# Fitting a nanobody to a viral thioredoxin-like fold

The chemical problem at this site is a patch of greasy side chains hemmed in by charge. On the target, a viral thioredoxin-like fold domain-containing protein, tryptophan, isoleucine and methionine lie close to aspartates and arginines, and a binder has to cover the first group while accommodating the second. The structures here are predictions, and every change in binding is a model's judgement of them, not a measurement.

Target: MKLATASWCVNCTPVKKYIEKHKLNIELLDIDKDMDEARKAGVRSIPALILEGKVSHIGAEQIINYLEEK

Starting nanobody: QVQLQESGGGLVQAGGSLRLSCAASGRISGLNPAGWYRQAPGKERELVATITRGGDTKYADSVRGRFTIARDNAKNTVYLQMNSLNPEDTAVYYCNAAVQLIETGKPVFYWGQGTQVTVSS

Folding the sequences together gives this model.
């Protein structure tokens, strides 16, 4: 499970804070450093949650709701 | 609407040079990471070069030392300088970039339409 994000992404902040607060084991995929991996996963915008190499959820609200229910 | 428009392709002799441009237009505030890809006949689209928002570059091994990616943020344009071209560089070259939208402030990835580069032996 990875979170597609960037250091300059304001909309990613709520998701990063949620992950940190709940100590979730989610790897960050930095689109600046790993642009091609993000492209292969189907990332069109950030934040995006990647499950099994493919985008599953897009936007902070959708991602947090998924993480909260899991 | 946001568009990425490639230009600068064409026919060139082996050993020659071309410079590709990719200009972003529309309601945008800038570009984030950008890259050049290429697709030769019968092959998958492959990464050629990327440039980060901060200007750090990466290159495919097959083009390292011959190609240079650059950006001009004032013009929302990304370039690929291609030197020492050989016939194996023949492909359609595509620009891919995360474009910062004015309306949402979010970066969204777009593709250009492609520009043909043909290198004759």
């Amino acid at each position: 499970m990875k979170l597609a994000t960037a250091s300059w992404c304001v909309n990613c902040t709520p998701v990063k804070k949620y992950i940190e607060k709940h100590k979730l084991n989610i790897e960050l995929l930095d689109i600046d450093k790993d642009m091609d991996e993000a492209r292969k996963a189907g990332v069109r915008s950030i934040p995006a949650l990647i499950l099994e190499g493919k985008v599953s959820h897009i936007g902070a609200e959708q991602i947090i709701n998924y993480l909260e229910e899991k | 609407q946001v568009q990425l428009q490639e230009s600068g392709g064409g026919l060139v002799q082996a050993g020659g040079s071309l410079r590709l441009s990719c200009a972003a237009s529309g309601r945008i505030s800038g570009l984030n990471p950008a890259g050049w890809y290429r697709q030769a006949p019968g092959k998958e689209r492959e990464l050629v070069a990327t440039i980060t928002r901060g200007g750090d570059t990466k290159y495919a091994d097959s083009v390292r030392g011959r190609f240079t990616i650059a950006r001009d943020n004032a013009k929302n344009t990304v370039y690929l300088q291609m030197n020492s071209l050989n016939p194996e560089d023949t492909a359609v070259y595509y620009c891919n970039a995360a474009v910062q939208l004015i309306e949402t402030g979010k970066p969204v990835f777009y593709w250009g339409q492609g520009t043909q580069v043909t290198v004759s032996s």

Residues are numbered sequentially along each chain, not by an antibody scheme. Each variant is compared with its parent, the best design up to that point.

## G35->L

G35, in the nanobody's CDR1, only grazes target M35. With leucine there, the variant ranks lower. The model cannot place it confidently, perhaps because a side chain crowds a spot where glycine lets the target come close.

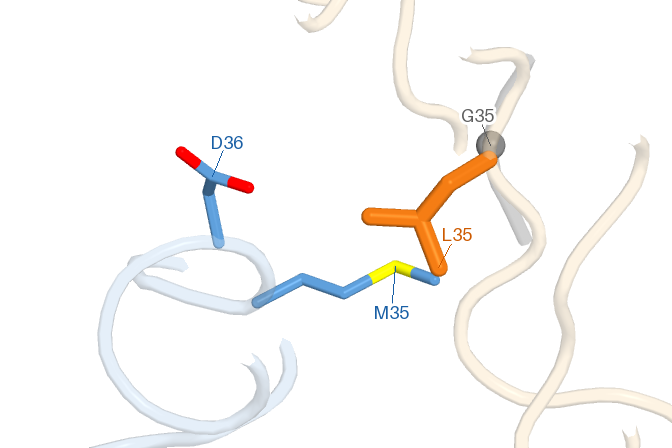
G35->L, overlaid on the parent's pose near target M35 and D36, with the old residue gray, the new one orange and the target's residues blue. Throughout, dashed lines are the polar contacts of just the one model drawn; the text counts only contacts that most of the models share.

## F109->D

F109, in CDR3, lies against target I31, M35, V43 and R44, and its backbone hydrogen-bonds to R44. Swapping it for aspartate ranks lower, and no reliable pose emerges. A carboxylate might look a good partner for arginine, but it is probably a poor substitute for a ring among mostly nonpolar neighbours.

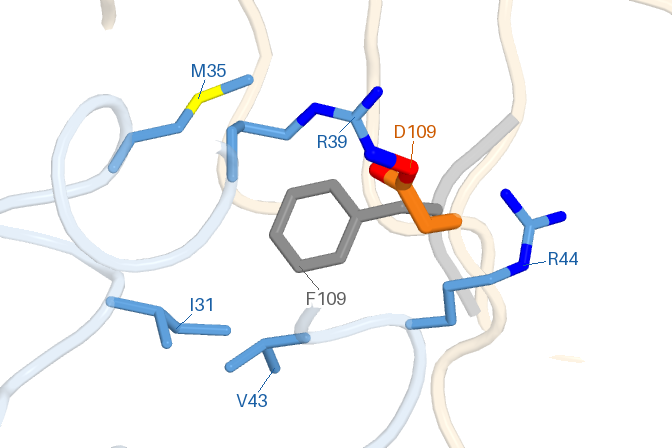
F109->D beside target I31, M35, R39, V43 and R44.

## P33->I and F109->Q

CDR1's P33 rests on target W8, I31 and D32. Here it becomes isoleucine, while glutamine replaces the F109 ring beside target I31 and M35. The pair ranks lower, with an uncertain pose. Losing the ring is a plausible cause, though the swaps cannot be separated.

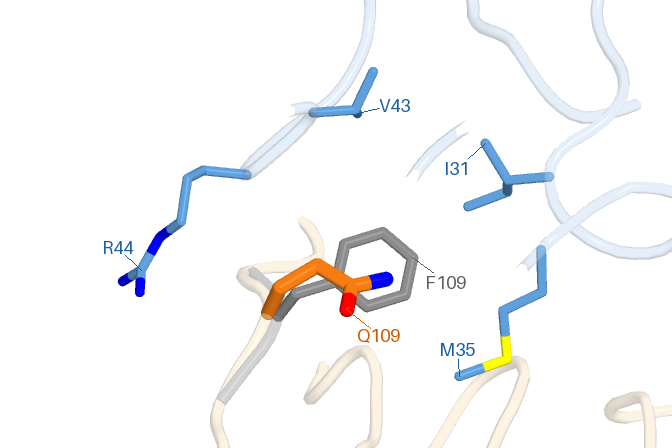
F109->Q, overlaid on the parent's pose, with target I31, M35, V43 and R44.

## G105->N and P107->T

Both swaps fall in CDR3, where G105 has no lasting contact and P107 sits against target W8 and I46. This variant ranks higher and becomes the parent.

T107 keeps that packing and adds a backbone-to-backbone hydrogen bond with target I46, while N105 brushes target N11. F109 gives up one hydrogen bond to target R44 but retains the main-chain pairing. The loop may now lie more comfortably along the target, although this variant alone cannot say which swap is responsible.

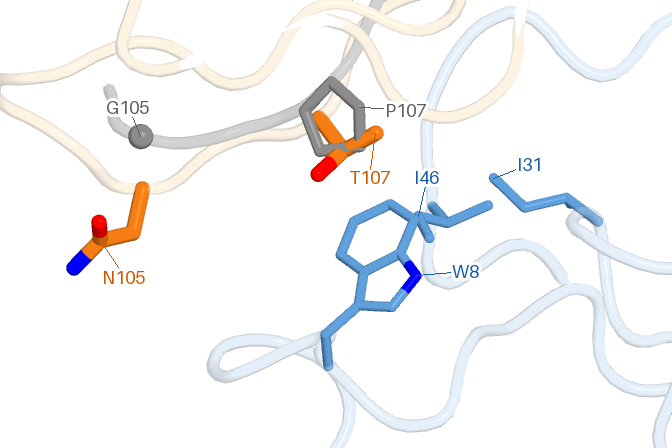
P107->T and G105->N, with target W8, I31 and I46.

## P33->L and F109->Q

In the new parent, P33 touches target I31, D32 and M35, and F109 still covers its nonpolar patch. Leucine at 33 with glutamine at 109 ranks far lower. The model finds no convincing pose. Again the ring's loss is a suspect, but leucine may contribute.

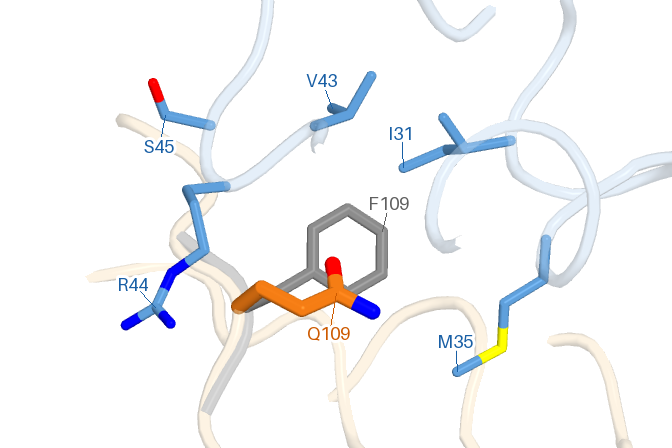
F109->Q, overlaid on the parent's pose, among target I31, M35, V43, R44 and S45.

## P33->D and T107->K

These swaps put charges at P33, next to target I31, D32 and M35, and at T107, against target W8 and I46. The result ranks far lower and cannot be docked with confidence. Aspartate could repel target D32, and lysine would bring charge to a greasy surface; either might suffice.

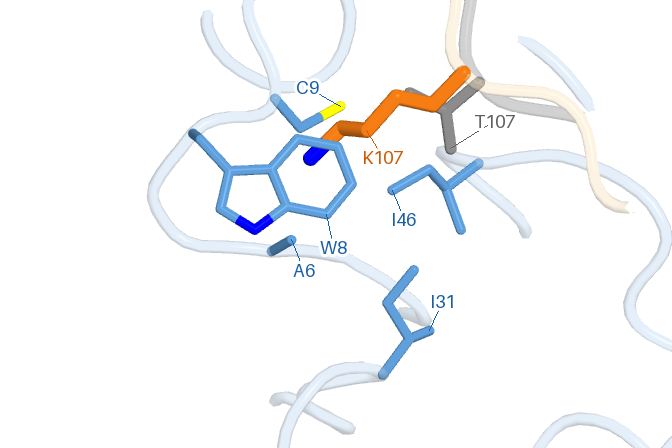
T107->K, overlaid on the parent's pose, with target A6, W8, C9, I31 and I46.

## G35->W

Tryptophan now replaces the nanobody's G35, with its faint contact to target M35. The variant ranks lower.

The indole does pack against M35, but framework residues Y37 and L47 lose their packing on target D36, and CDR2's K58 loses its hydrogen bond to the backbone of target K33. The bulk seems to buy a local contact by prising the neighbouring interface apart.

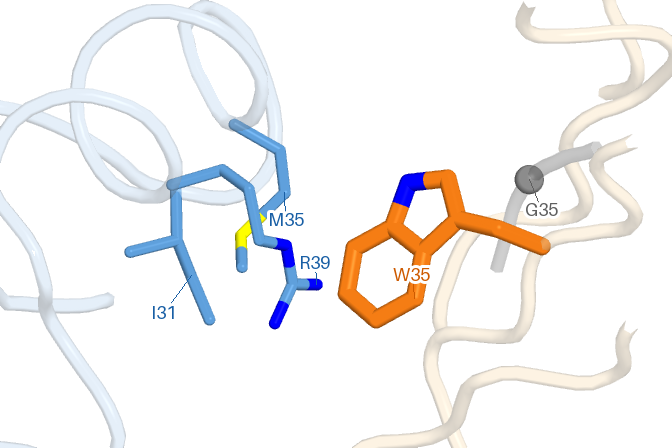
G35->W beside target I31, M35 and R39.

## T52->H and K58->W

In CDR2, T52 leans on target D32 and K58 hydrogen-bonds to the backbone of target K33. Making both aromatic gives a variant that ranks far lower, without a dependable pose. Tryptophan cannot reproduce lysine's flexible, charged reach, and histidine may fit badly beside D32, but the share of each is unknown.

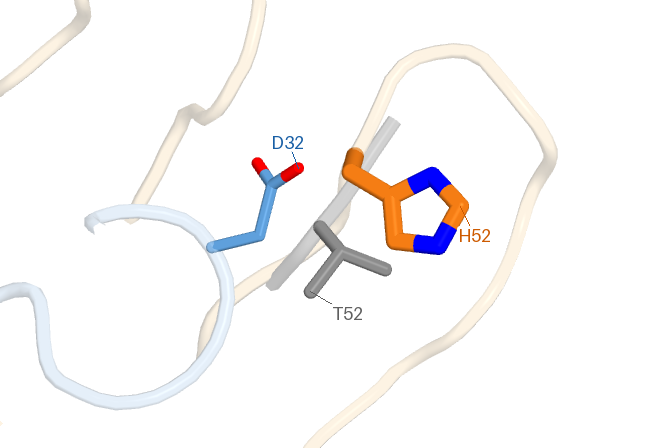
T52->H next to target D32.

## Q100->T

Q100, in CDR3, makes only glancing contact with target W8. With threonine in its place, the design ranks far higher, and this swap is carried forward.

T100 itself still only skims W8. The gains appear elsewhere: the nanobody's R53 packs against W8 and hydrogen-bonds through its backbone to target D32, and the backbone of its T104 bonds to target N11. A short, beta-branched residue may steady the loop and so position its neighbours, but its own contacts do not explain the result.

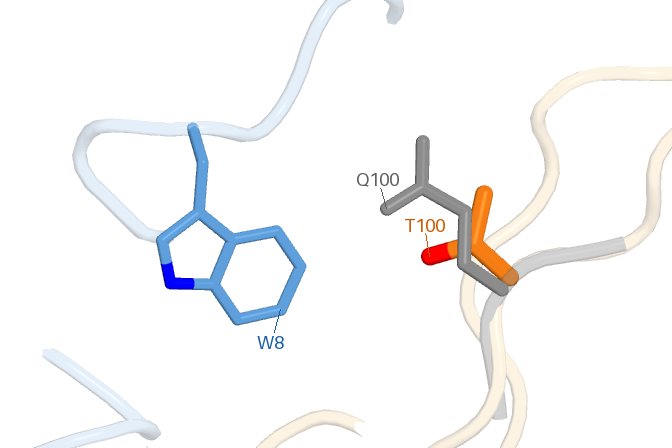
Q100->T near target W8.

## A34->R and F109->M

CDR1's A34, at the fringe of target M35, becomes arginine, and F109, on target I31, M35, V43 and R44, becomes methionine. Together they rank far lower, and the pose is unresolved. Methionine stays nonpolar but lacks the flat ring, while arginine needs much more room than alanine, so both are suspect.

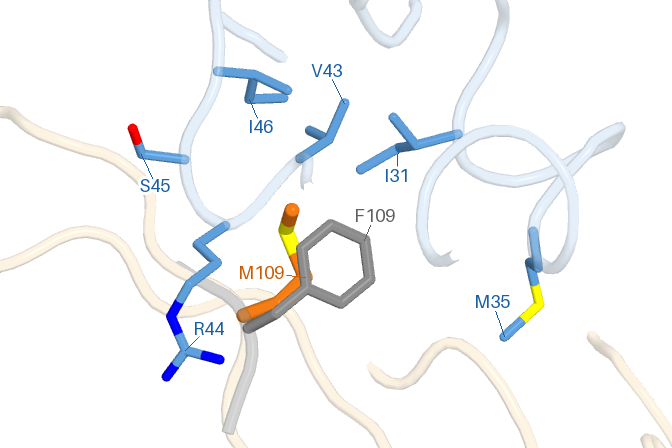
F109->M with target I31, M35, V43, R44, S45 and I46.

## G35->K

The nanobody's G35 still just reaches target M35. Lysine here ranks far lower, with no trustworthy placement, even though acidic target residues lie nearby. Taken with leucine and tryptophan, this suggests that the position has little room for a large side chain of any chemistry.

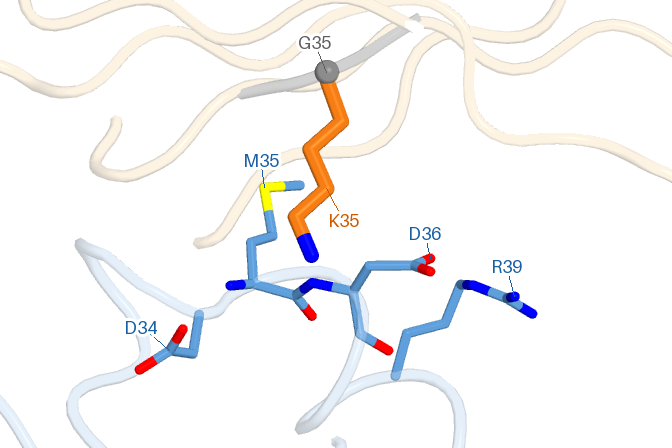
G35->K, overlaid on the parent's pose, with target D34, M35, D36 and R39.

## P33->V

In this parent, P33 contacts target W8, I31 and D32. The valine variant ranks higher and takes over as parent.

V33 packs on target I31, D32 and M35, and the nanobody's T50 regains contact with M35. The backbone hydrogen bonds from R53 to target D32 and from T104 to target N11 disappear, so snug packing around the methionine appears to matter more than they do. Isoleucine and leucine were tested at 33 only alongside F109->Q, which leaves their own merit open.

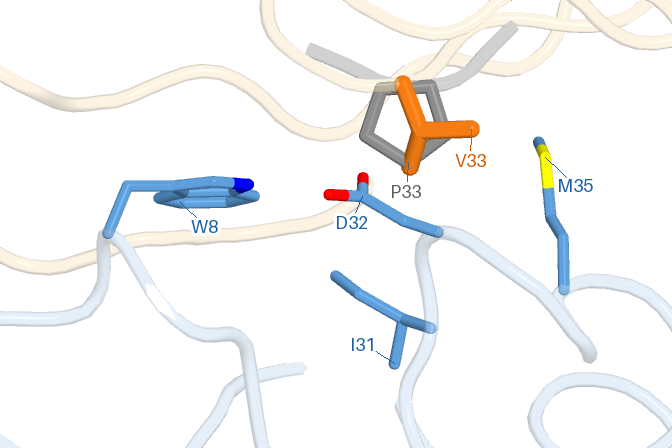
P33->V with target W8, I31, D32 and M35.

## R53->M and T107->W

CDR2's R53 now has no persistent contact, whereas T107 packs on target W8 and I46 and pairs with the I46 backbone. With methionine at 53 and tryptophan at 107, the design ranks far lower. No pose is well supported. An indole may be too large to let the backbones meet, though the swap at 53 cannot be cleared.

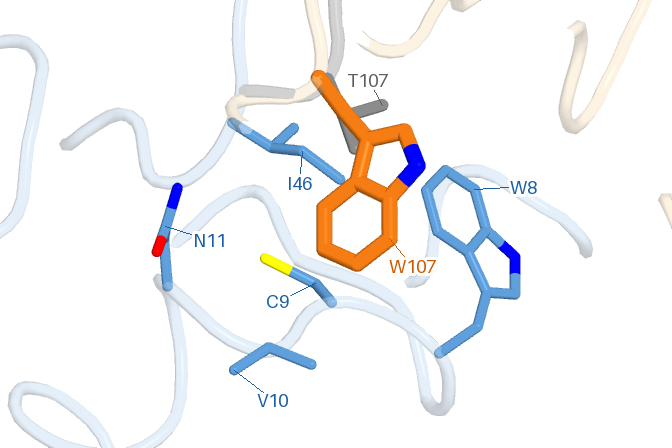
T107->W among target W8, C9, V10, N11 and I46.

## A34->N

A34 of the nanobody touches target M35 only lightly. Asparagine alone at this position ranks far lower.

N34 makes the same marginal contact, and the nanobody's T50 comes off M35. A larger, polar residue may disturb local packing, but the visible change is small for so large a drop.

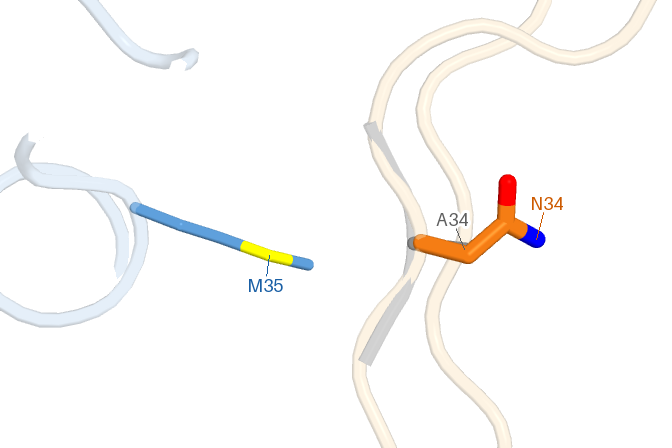
A34->N near target M35.

## T104->S and N105->F

T104 brushes target N11, and N105 hydrogen-bonds to it through the nanobody's backbone. Serine and phenylalanine at these positions rank about level with the parent, which stays. Both contacts survive, as one might expect when the hydrogen bond needs no particular side chain.

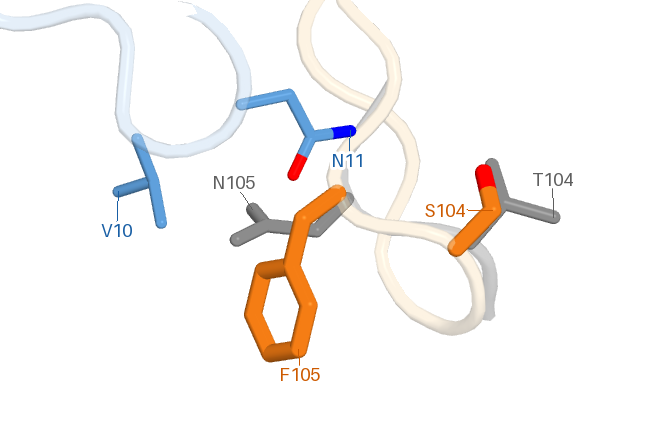
N105->F and T104->S beside target V10 and N11.

## R53->W and V108->E

R53 has no stable partner on the target, and CDR3's V108 skims target R44 and S45. Changing them to tryptophan and glutamate ranks lower. W53 finds no partner either, and E108 remains peripheral, with no salt bridge to R44. The contacts leave this drop unexplained.

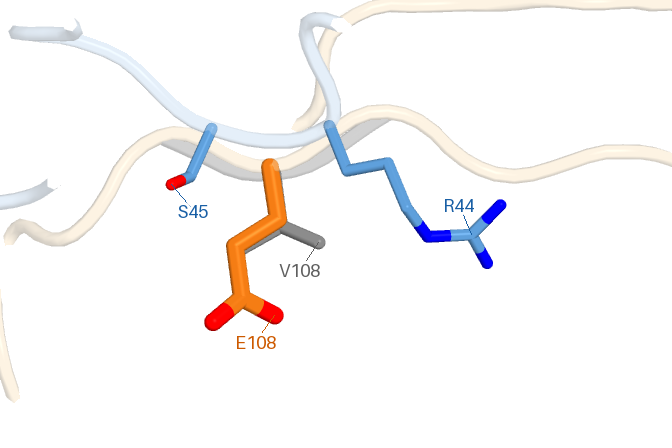
V108->E near target R44 and S45.

## V33->R and A97->L

V33 sits on target I31, D32 and M35, and CDR3's A97 lies at the edge of that same methionine. Arginine and leucine in their places rank far lower. The model cannot settle on a pose, possibly because larger residues overfill the space around M35, whatever attraction target D32 offers the arginine.

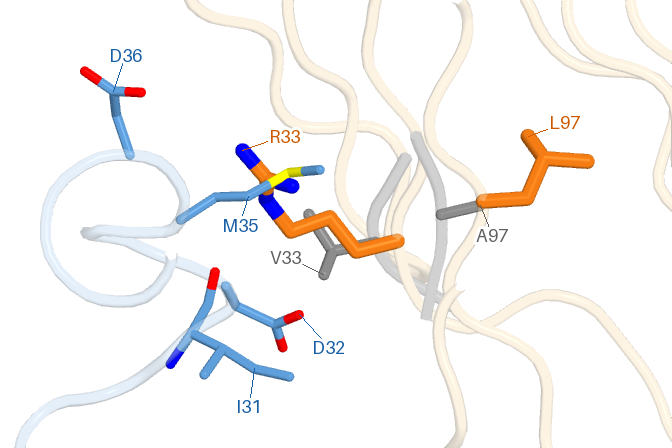
V33->R and A97->L, overlaid on the parent's pose, with target I31, D32, M35 and D36.

## T107->P

This swap restores the starting proline where T107 packs on target W8 and I46 and bonds to the I46 backbone. It ranks lower.

Proline keeps both the packing and the hydrogen bond here, so the contacts do not account for the difference. The comparison does isolate a preference for threonine in this parent, perhaps because it allows a more suitable backbone geometry.

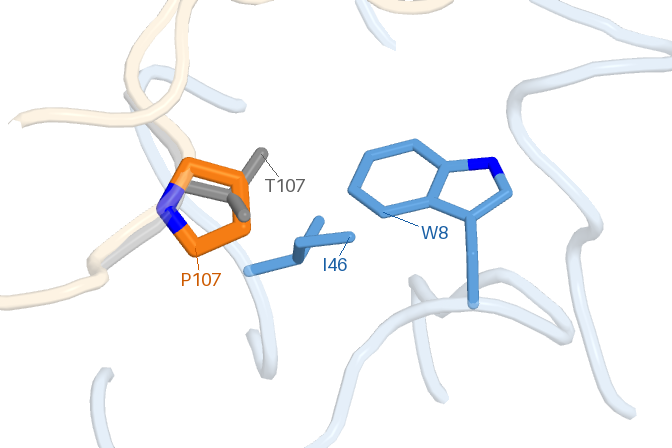
T107->P with target W8 and I46.

## T104->N

The nanobody's T104, in slight contact with target N11, becomes asparagine. The ranking is essentially unchanged, and the parent is kept. N104 is just as peripheral, consistent with a position that tolerates small polar residues.

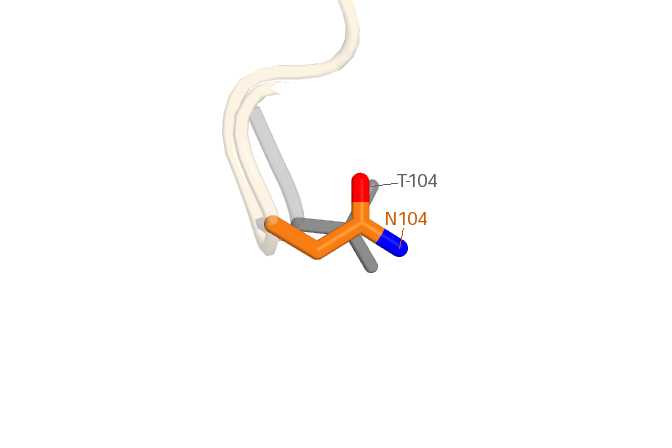
T104->N, with no target residue near enough to be drawn.

## The resulting design

The best design carries P33->V, Q100->T, G105->N and P107->T. It ranks far higher than the starting nanobody, and its interface is predicted with confidence.

Final nanobody: QVQLQESGGGLVQAGGSLRLSCAASGRISGLNVAGWYRQAPGKERELVATITRGGDTKYADSVRGRFTIARDNAKNTVYLQMNSLNPEDTAVYYCNAAVTLIETNKTVFYWGQGTQVTVSS

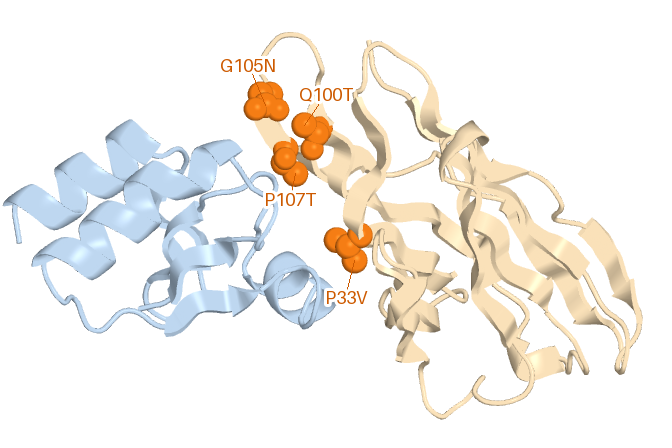
The whole final complex, with the target pale blue, the nanobody pale orange and side chains that differ from the start as orange spheres.

## What this target wants

The predictions favor close, nonpolar cover for target I31 and M35, supplied by a compact valine at nanobody position 33 and phenylalanine at 109, with T50 and N96 also packing on the methionine. They favor a CDR3 that pairs its backbone with target R44 and I46, through F109 and T107, and they prefer threonine to proline at 107. Threonine at 100 gives the largest step up, apparently indirectly.

Around this core, the modelled interface uses nanobody N32 against target W8, T52 against target D32 and K58 against the target K33 backbone. Framework residues Y37, L47 and W111 cover target D36 and R39, with Y37 hydrogen-bonding to D36. Apart from K58 and T52, swapped together, these were never varied.

Nanobody positions 104 and 105 look permissive, while 34 and 35 do best as alanine and glycine. The predictions argue against enlarging those small residues or giving up the ring at 109. Less certainly, because the swaps came in pairs, they also disfavor charge at 33 and charge or bulk at 107.